# Fitting an antibody Fv to a cyclophilin-like fold protein

How do you bind a surface where carboxylates sit right beside aromatic and aliphatic side chains? Covering nonpolar groups is generally favorable, but charges buried with them need partners to replace their water. That was the problem posed by this site on a bacterial cyclophilin-like fold protein.

Target sequence, possibly a single domain: MTTTEQNNQTPITLTADGKTIPAELNNSRAARELISRLPYTVDLDRYDHDYCGVMDAPLAYDKQDLKNGWKNGEIAFAADGSYFAILYKDEEISAQFGNLVTLGELCQDPLVMETLPARISLTIDLN

Starting Fv: VH: QVQLVQSGGGLVKPGGSLRLSCAASGFTNSSPEMSWIRQAPGKGLEWVSDIKDPRGTREYADFVKGRLTISRDNVKNSMYLHMNSLRVEDTAVYYCARRKFGHIVWGQGTLVTVSA VL: EIVMTQSPGTLSLSPGETATLSCRASQMDNEYSVAWYQQRRGQAPRLLIYGADLPKTDTPDRFRGSGSGTDFILTISRLEPEDFAVYYCQYSDGGTLTFGQGTKLEIK

The predicted pose of the binder on its target:
Amino acid sequence: MTTTEQNNQTPITLTADGKTIPAELNNSRAARELISRLPYTVDLDRYDHDYCGVMDAPLAYDKQDLKNGWKNGEIAFAADGSYFAILYKDEEISAQFGNLVTLGELCQDPLVMETLPARISLTIDLN
Amino acid sequence: QVQLVQSGGGLVKPGGSLRLSCAASGFTNSSPEMSWIRQAPGKGLEWVSDIKDPRGTREYADFVKGRLTISRDNVKNSMYLHMNSLRVEDTAVYYCARRKFGHIVWGQGTLVTVSA
Amino acid sequence: EIVMTQSPGTLSLSPGETATLSCRASQMDNEYSVAWYQQRRGQAPRLLIYGADLPKTDTPDRFRGSGSGTDFILTISRLEPEDFAVYYCQYSDGGTLTFGQGTKLEIK
Repeated sequence: MTTTEQNNQTPITLTADGKTIPAELNNSRAARELISRLPYTVDLDRYDHDYCGVMDAPLAYDKQDLKNGWKNGEIAFAADGSYFAILYKDEEISAQFGNLVTLGELCQDPLVMETLPARISLTIDLN
Repeated sequence: QVQLVQSGGGLVKPGGSLRLSCAASGFTNSSPEMSWIRQAPGKGLEWVSDIKDPRGTREYADFVKGRLTISRDNVKNSMYLHMNSLRVEDTAVYYCARRKFGHIVWGQGTLVTVSA
Repeated sequence: EIVMTQSPGTLSLSPGETATLSCRASQMDNEYSVAWYQQRRGQAPRLLIYGADLPKTDTPDRFRGSGSGTDFILTISRLEPEDFAVYYCQYSDGGTLTFGQGTKLEIK
């Protein structure tokens, strides 16, 4: 089996408000489905812990990938409600939240998200 | 921590109107999705309506038939259910709920009684 | 339009016993799953299980969800006095919510 199939992350670029943020997607079923839709644009609002917004269509995912909590910088799909999310702070209290499938992570300080407007149009594309 | 405080219920005659309020406290804009769920006396839970940001998508149960309207004021961290043309069968406790990533916070419930 | 049908309507058991509560969906999209809620008398509902079988972090381990397709089960082992309540299954298609009519678990 090649190394590109077992442990690879897919480099992506997140663009909003004229800013470019490097990130990577994992090899989960949900991440592979998102990759197949790139370039993809989603409208996001800022909330207490995250930026999130409803996707045009849900991502397929493996049920075993659903989890509680997050690490700061995580990019996730919230299966209940079909949300795309960037979870950029407050990981210490995140265990109370669930229904999340990790898609990947930001490749820079997650607090870069605080430099963005409260409402953004985020374009996700291959690096 | 997030708390939802409801107000605006009461007794109204058939054909009347009420506005239910649901105010979130202890934080800033905390949830992309807010819901109204009702429970008639001695009956089960019945979904009424959702509002989802940022697209502002509103969903309603079929029995609402354009009589109930959900709205949201993010500046006040408040959600409203505007109820018009009320009928006796609309008598219920109305719960607001905030839904986020498998986490649900419920308001305390507001009784609406529609009676002649 | 999805209908969630719960059975039995009422289940009478004693503390320490095991409760088995059933929920059937009239149809189902494999991309979405069932949740289970507990409602104690005079309280707002509480989410216990999501994704058919995934407990919330604070759900006691005696609560277990299972099932697939259109048939779902909530199993409550070693019933405690506080477990005697009404239980609802709920289906979400990502946009709307559908509740079952409820199963009342009563002490006897």

All structures and outcomes here were computed, and none was checked at the bench. Numbering is sequential along each chain. Binder residues are marked VH or VL, and unmarked residues belong to the target. Each candidate was made from the template, meaning the best design up to that point, and compared with it.

## 1. VH K100H

With K100H applied, predicted binding was enhanced. In CDR-H3, VH Lys100 had formed a salt bridge with Asp50 and rested against Phe97. Histidine kept both partners, now hydrogen bonding to Asp50, and also packed against Tyr47. A polar ring probably suited this mix of acid and aromatics better than a flexible cation. This candidate became the template.

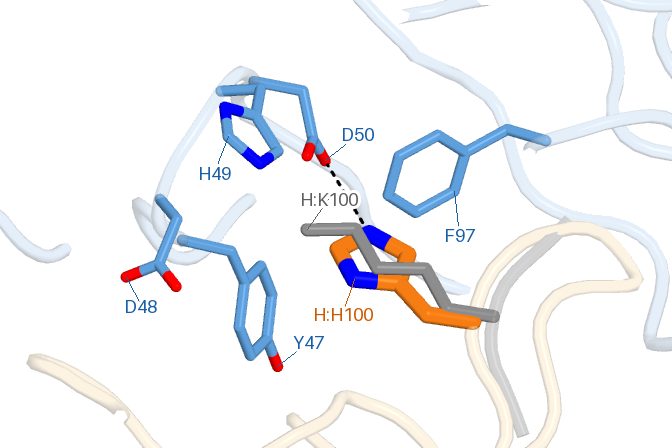
VH K100H near Tyr47, Asp50 and Phe97, with the old side chain in gray, the new one in orange and target residues in blue. Dashes in these pictures mark polar contacts in a single prediction; only those that persist from model to model count as bonds in the text.

## 2. VH F101N

The predicted result for F101N was a setback. VH Phe101, also in CDR-H3, had occupied a pocket lined by Asp50, Cys52, Ala78, Tyr83, Ala85, Leu87, Phe97 and Leu100. Asparagine kept the backbone hydrogen bond to Gly98 and bonded to Asp50, but packed only against Phe97 and Leu100. New hydrogen bonds, here and elsewhere, apparently could not pay for underfilling a largely hydrophobic pocket.

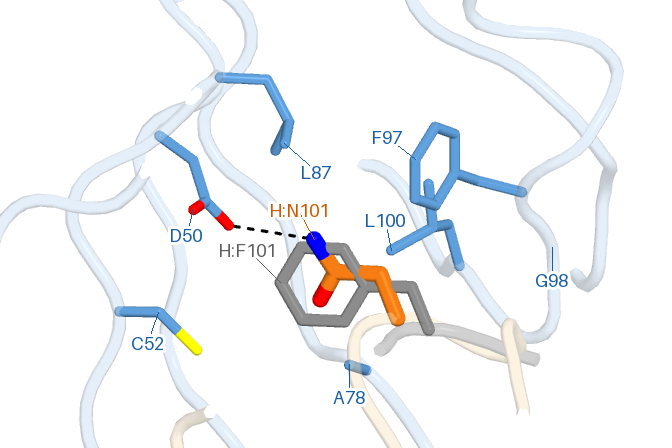
VH F101N among Asp50, Cys52, Ala78, Leu87, Phe97 and Leu100.

## 3. VH F101M

The F101M binder was a weaker predicted hit than the template. Methionine retained Gly98, Leu87, Phe97 and Leu100 and reached Trp70, but gave up Asp50, Cys52, Ala78, Tyr83 and Ala85. Since both an amide and a thioether fell short, the pocket seemed to need the ring's breadth as well as its hydrophobicity.

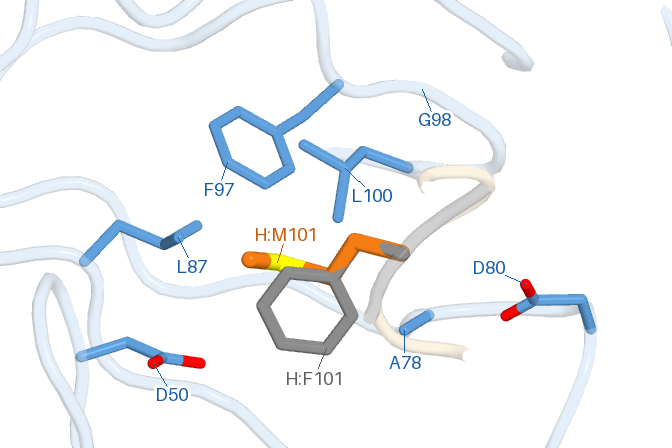
VH F101M with Asp50, Ala78, Leu87, Phe97 and Leu100.

## 4. VH P54S

With P54S in place, binding was expected to strengthen. VH Pro54 in CDR-H2 had lain against Asp43, Asp45 and Gly53. Serine instead touched Gly53 and Val54 and hydrogen bonded to the Val54 backbone. Further hydrogen bonds appeared from VH Asn29 to Asp48, VH Glu33 to Tyr83 and VH Asp53 to Tyr47. Replacing the rigid proline may have let the loops settle better. The substitution was carried forward.

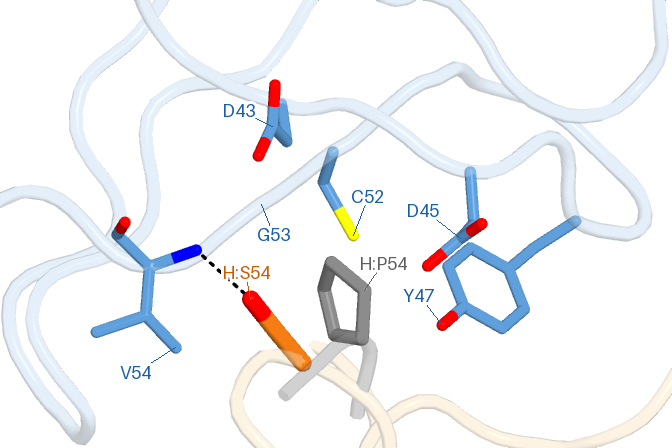
VH P54S beside Asp43, Asp45, Gly53 and Val54.

## 5. VL D53E

D53E amounted to a neutral change in the predictions. VL Asp53 in CDR-L2 had only grazed Lys63, and glutamate found no lasting partner, so the longer acid bought no salt bridge. Nearby packing shifted without net benefit, and the template stayed.

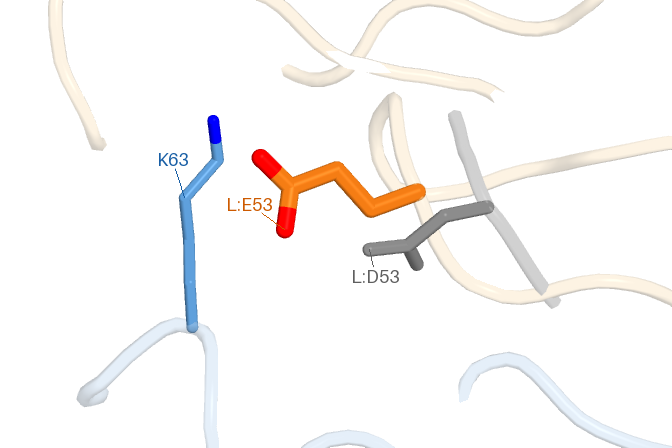
VL D53E near Lys63.

## 6. VH R55D

Carrying R55D, the binder was predicted to be weaker than the template. VH Arg55 in CDR-H2 had packed against Val54 and formed a salt bridge with Asp56. Aspartate held on to neither, and VH Ser54 also lost its packing on Val54. Shortening the side chain and reversing its charge beside an acidic patch likely explained the drop.

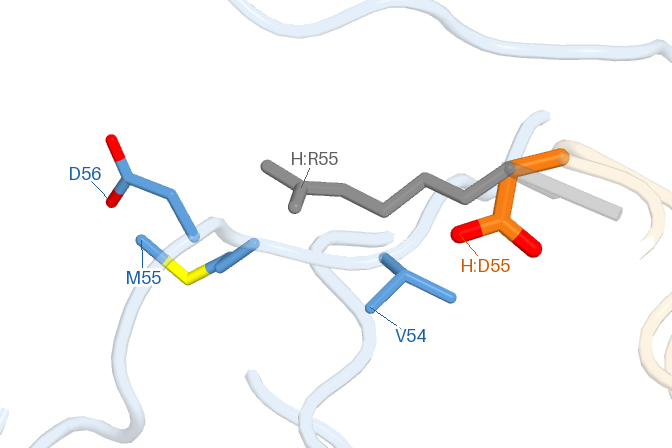
VH R55D with Val54, Met55 and Asp56.

## 7. VL P55R and L97R

With P55R and L97R applied together, modelled binding improved. VL Arg55 in CDR-L2 simply kept proline's backbone hydrogen bond to Asn68, while neighboring VL Leu54 gained packing on Lys67. In CDR-L3, VL Leu97 had lacked a stable contact, whereas arginine formed a salt bridge with Asp80. That ion pair was a plausible contributor, but neither substitution was tried alone. Both entered the template.

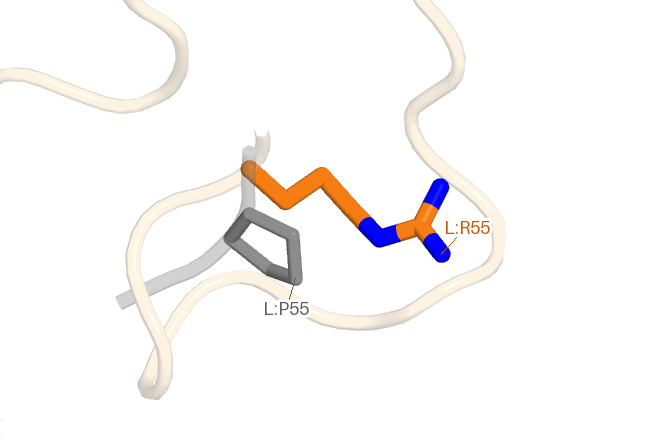
VL P55R, with no target residue close enough to be shown.

## 8. VH S31D

For S31D, the computed verdict was a step backward. VH Ser31 in CDR-H1 had just brushed Tyr47. Aspartate gained a salt bridge with Arg119 and a backbone hydrogen bond to Tyr47, but sat close to Asp45. VH Asn29 lost its bond to Asp48, and VH Pro32 its Cys52 packing and backbone bond to Tyr83. Repulsion and these losses probably outweighed the gains.

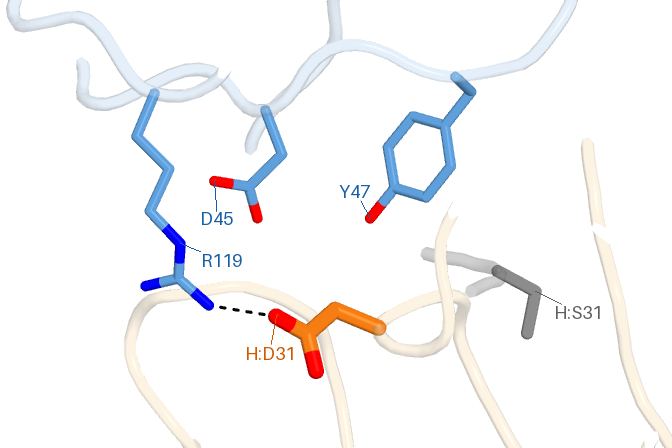
VH S31D near Asp45, Tyr47 and Arg119, with the old binder laid onto the new pose.

## 9. VH N29R and H103K

The binder with N29R and H103K was a comparable predicted hit to the template. In CDR-H1, VH Arg29 packed against Tyr47 and Asp48, but lost asparagine's hydrogen bond to Asp48 and approached the like charge of Arg46. In CDR-H3, VH Lys103 reproduced histidine's hydrogen bond to Gln96 and its packing on Gln96 and Phe97. Gains and losses may have cancelled, and neither substitution was kept.

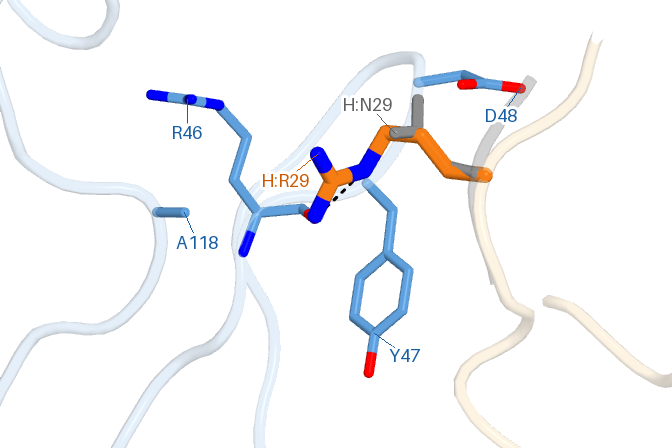
VH N29R beside Arg46, Tyr47 and Asp48.

## 10. VH K52L

With K52L introduced, binding was expected to weaken. VH Lys52 in CDR-H2 had stretched along Val54, Gly81 and Tyr83, hydrogen bonding to the Gly81 backbone. Leucine made no persistent contact, and VH Pro32 lost its backbone bond to Tyr83. The position evidently used lysine's reach and terminal donor, both of which leucine lacks.

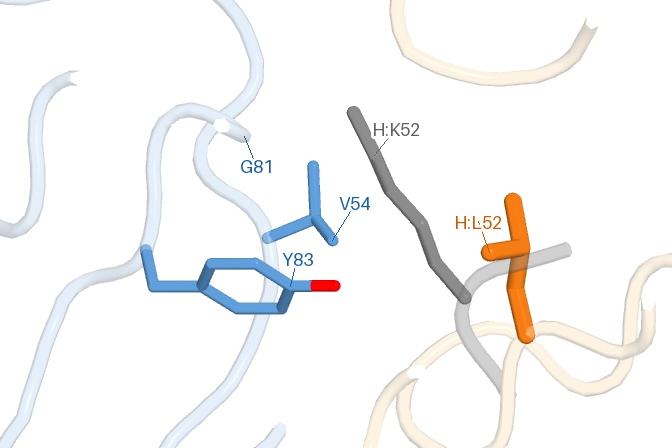
VH K52L with Val54, Gly81 and Tyr83.

## 11. VL S33H and T57Y

Taken together, S33H and T57Y were predicted to be neutral. In CDR-L1, VL His33 skimmed Tyr61, as serine had, and also Ala79. In CDR-L2, VL Tyr57 kept packing on Ala95 but dropped threonine's hydrogen bonds to Asn68 and the Ala95 backbone. VL Tyr50 picked up Leu66, perhaps offsetting this. The template was unchanged.

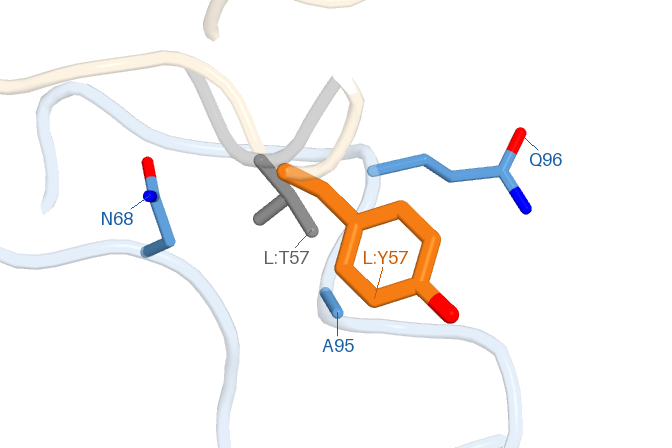
VL T57Y near Asn68, Ala95 and Gln96.

## 12. VL Y32T

The Y32T binder came out roughly level with the template in predicted binding. VL Tyr32 in CDR-L1 had made only glancing contact with Tyr61, and threonine had no regular partner. There was seemingly little to lose, and tyrosine stayed.

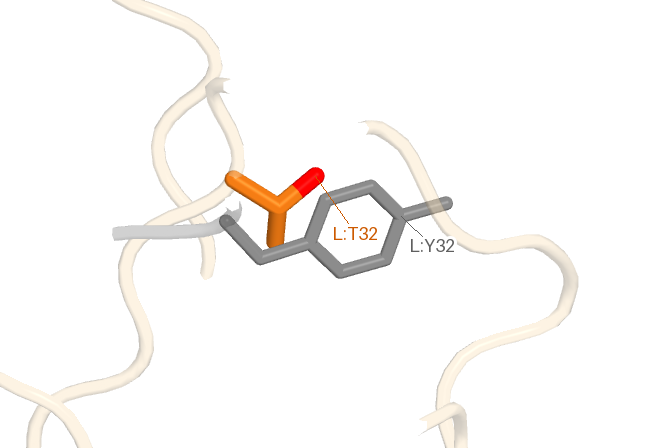
VL Y32T, with no target residue near enough to be drawn.

## 13. VH F101M

With F101M applied to the updated template, predicted binding was again reduced. Methionine once more reached Trp70 while abandoning Asp50, Cys52, Ala78, Tyr83 and Ala85, and VH Asn29 also lost its bond to Asp48. The intervening improvements had apparently not relaxed the pocket's preference for the ring.

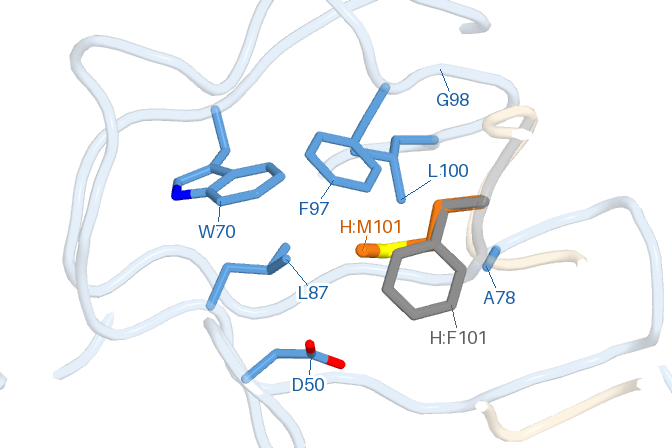
VH F101M among Asp50, Trp70, Ala78, Leu87, Phe97 and Leu100.

## 14. VL L54M

In sum, L54M made no clear predicted difference. VL Leu54 in CDR-L2 had rested on Leu66, Lys67 and Asn68, and methionine kept all but Asn68. This patch seemed to accept either nonpolar side chain. Leucine was retained.

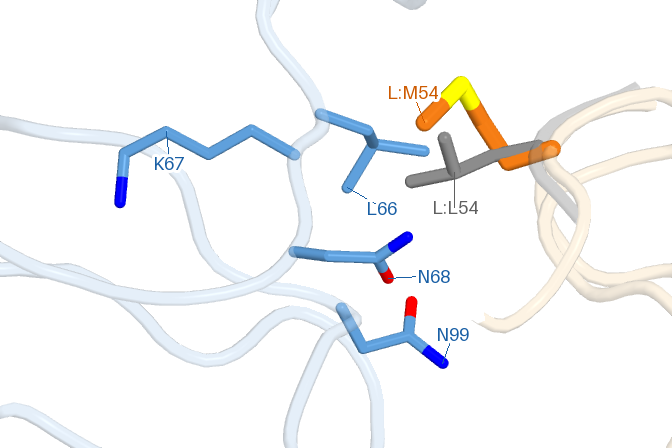
VL L54M beside Leu66, Lys67 and Asn68.

## 15. VL Y32I and Y50H

Bearing Y32I and Y50H, the binder was predicted to be on par with the template. VL Ile32 lost the faint Tyr61 contact. In the framework, VL His50 preserved tyrosine's hydrogen bond to Asn68 and packing on Gly98 and Asn99, though not its packing on Asn68. VH Lys52 also slipped off Tyr83. A smaller polar ring appeared adequate, but the pair was not adopted.

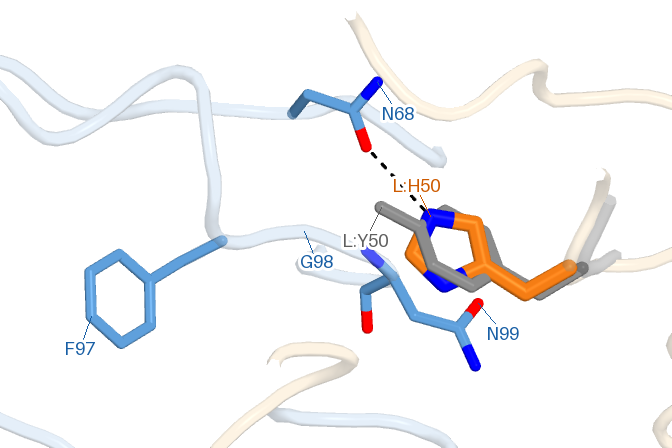
VL Y50H with Asn68, Gly98 and Asn99.

## What this target wants from a binder

The best design was candidate 7, combining VH K100H and P54S with VL P55R and L97R. It was predicted to bind far better than the start, with a confidently modelled interface.

Its sequence: VH: QVQLVQSGGGLVKPGGSLRLSCAASGFTNSSPEMSWIRQAPGKGLEWVSDIKDSRGTREYADFVKGRLTISRDNVKNSMYLHMNSLRVEDTAVYYCARRHFGHIVWGQGTLVTVSA VL: EIVMTQSPGTLSLSPGETATLSCRASQMDNEYSVAWYQQRRGQAPRLLIYGADLRKTDTPDRFRGSGSGTDFILTISRLEPEDFAVYYCQYSDGGTRTFGQGTKLEIK

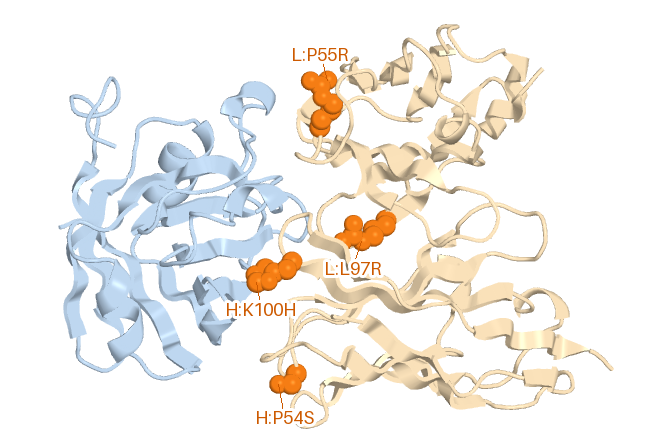
The final complex, with the target in pale blue, the binder in pale orange and side chains that differ from the start as orange spheres.

The predictions favored a CDR-H3 anchor: phenylalanine at VH 101 to fill the hydrophobic pocket, and histidine at VH 100 to bond with Asp50 while touching Tyr47 and Phe97. In CDR-H2 they favored a long donor at VH 52, serine over proline at VH 54, and arginine over aspartate at VH 55. The exact partners there varied: in the final model, VH Ser54 bonded to Arg119, and VH Arg55 paired with Asp45 despite lying near Arg119.

Asp80 was met by VH Arg99 and VL Arg97, the latter favored only jointly with VL Arg55. VH Asn29, Pro32 and Glu33 engaged Asp48, Tyr47 and Tyr83. Hydrogen-bonding side chains at VH 103 and VL 50, and a nonpolar one at VL 54, covered the edges with some latitude, while VL 32 and 53 mattered little in the variants tried.

The models argued against replacing the VH Phe101 ring with asparagine or methionine, putting leucine at VH 52, or adding acids at VH 31 or 55, where the target already presented carboxylates.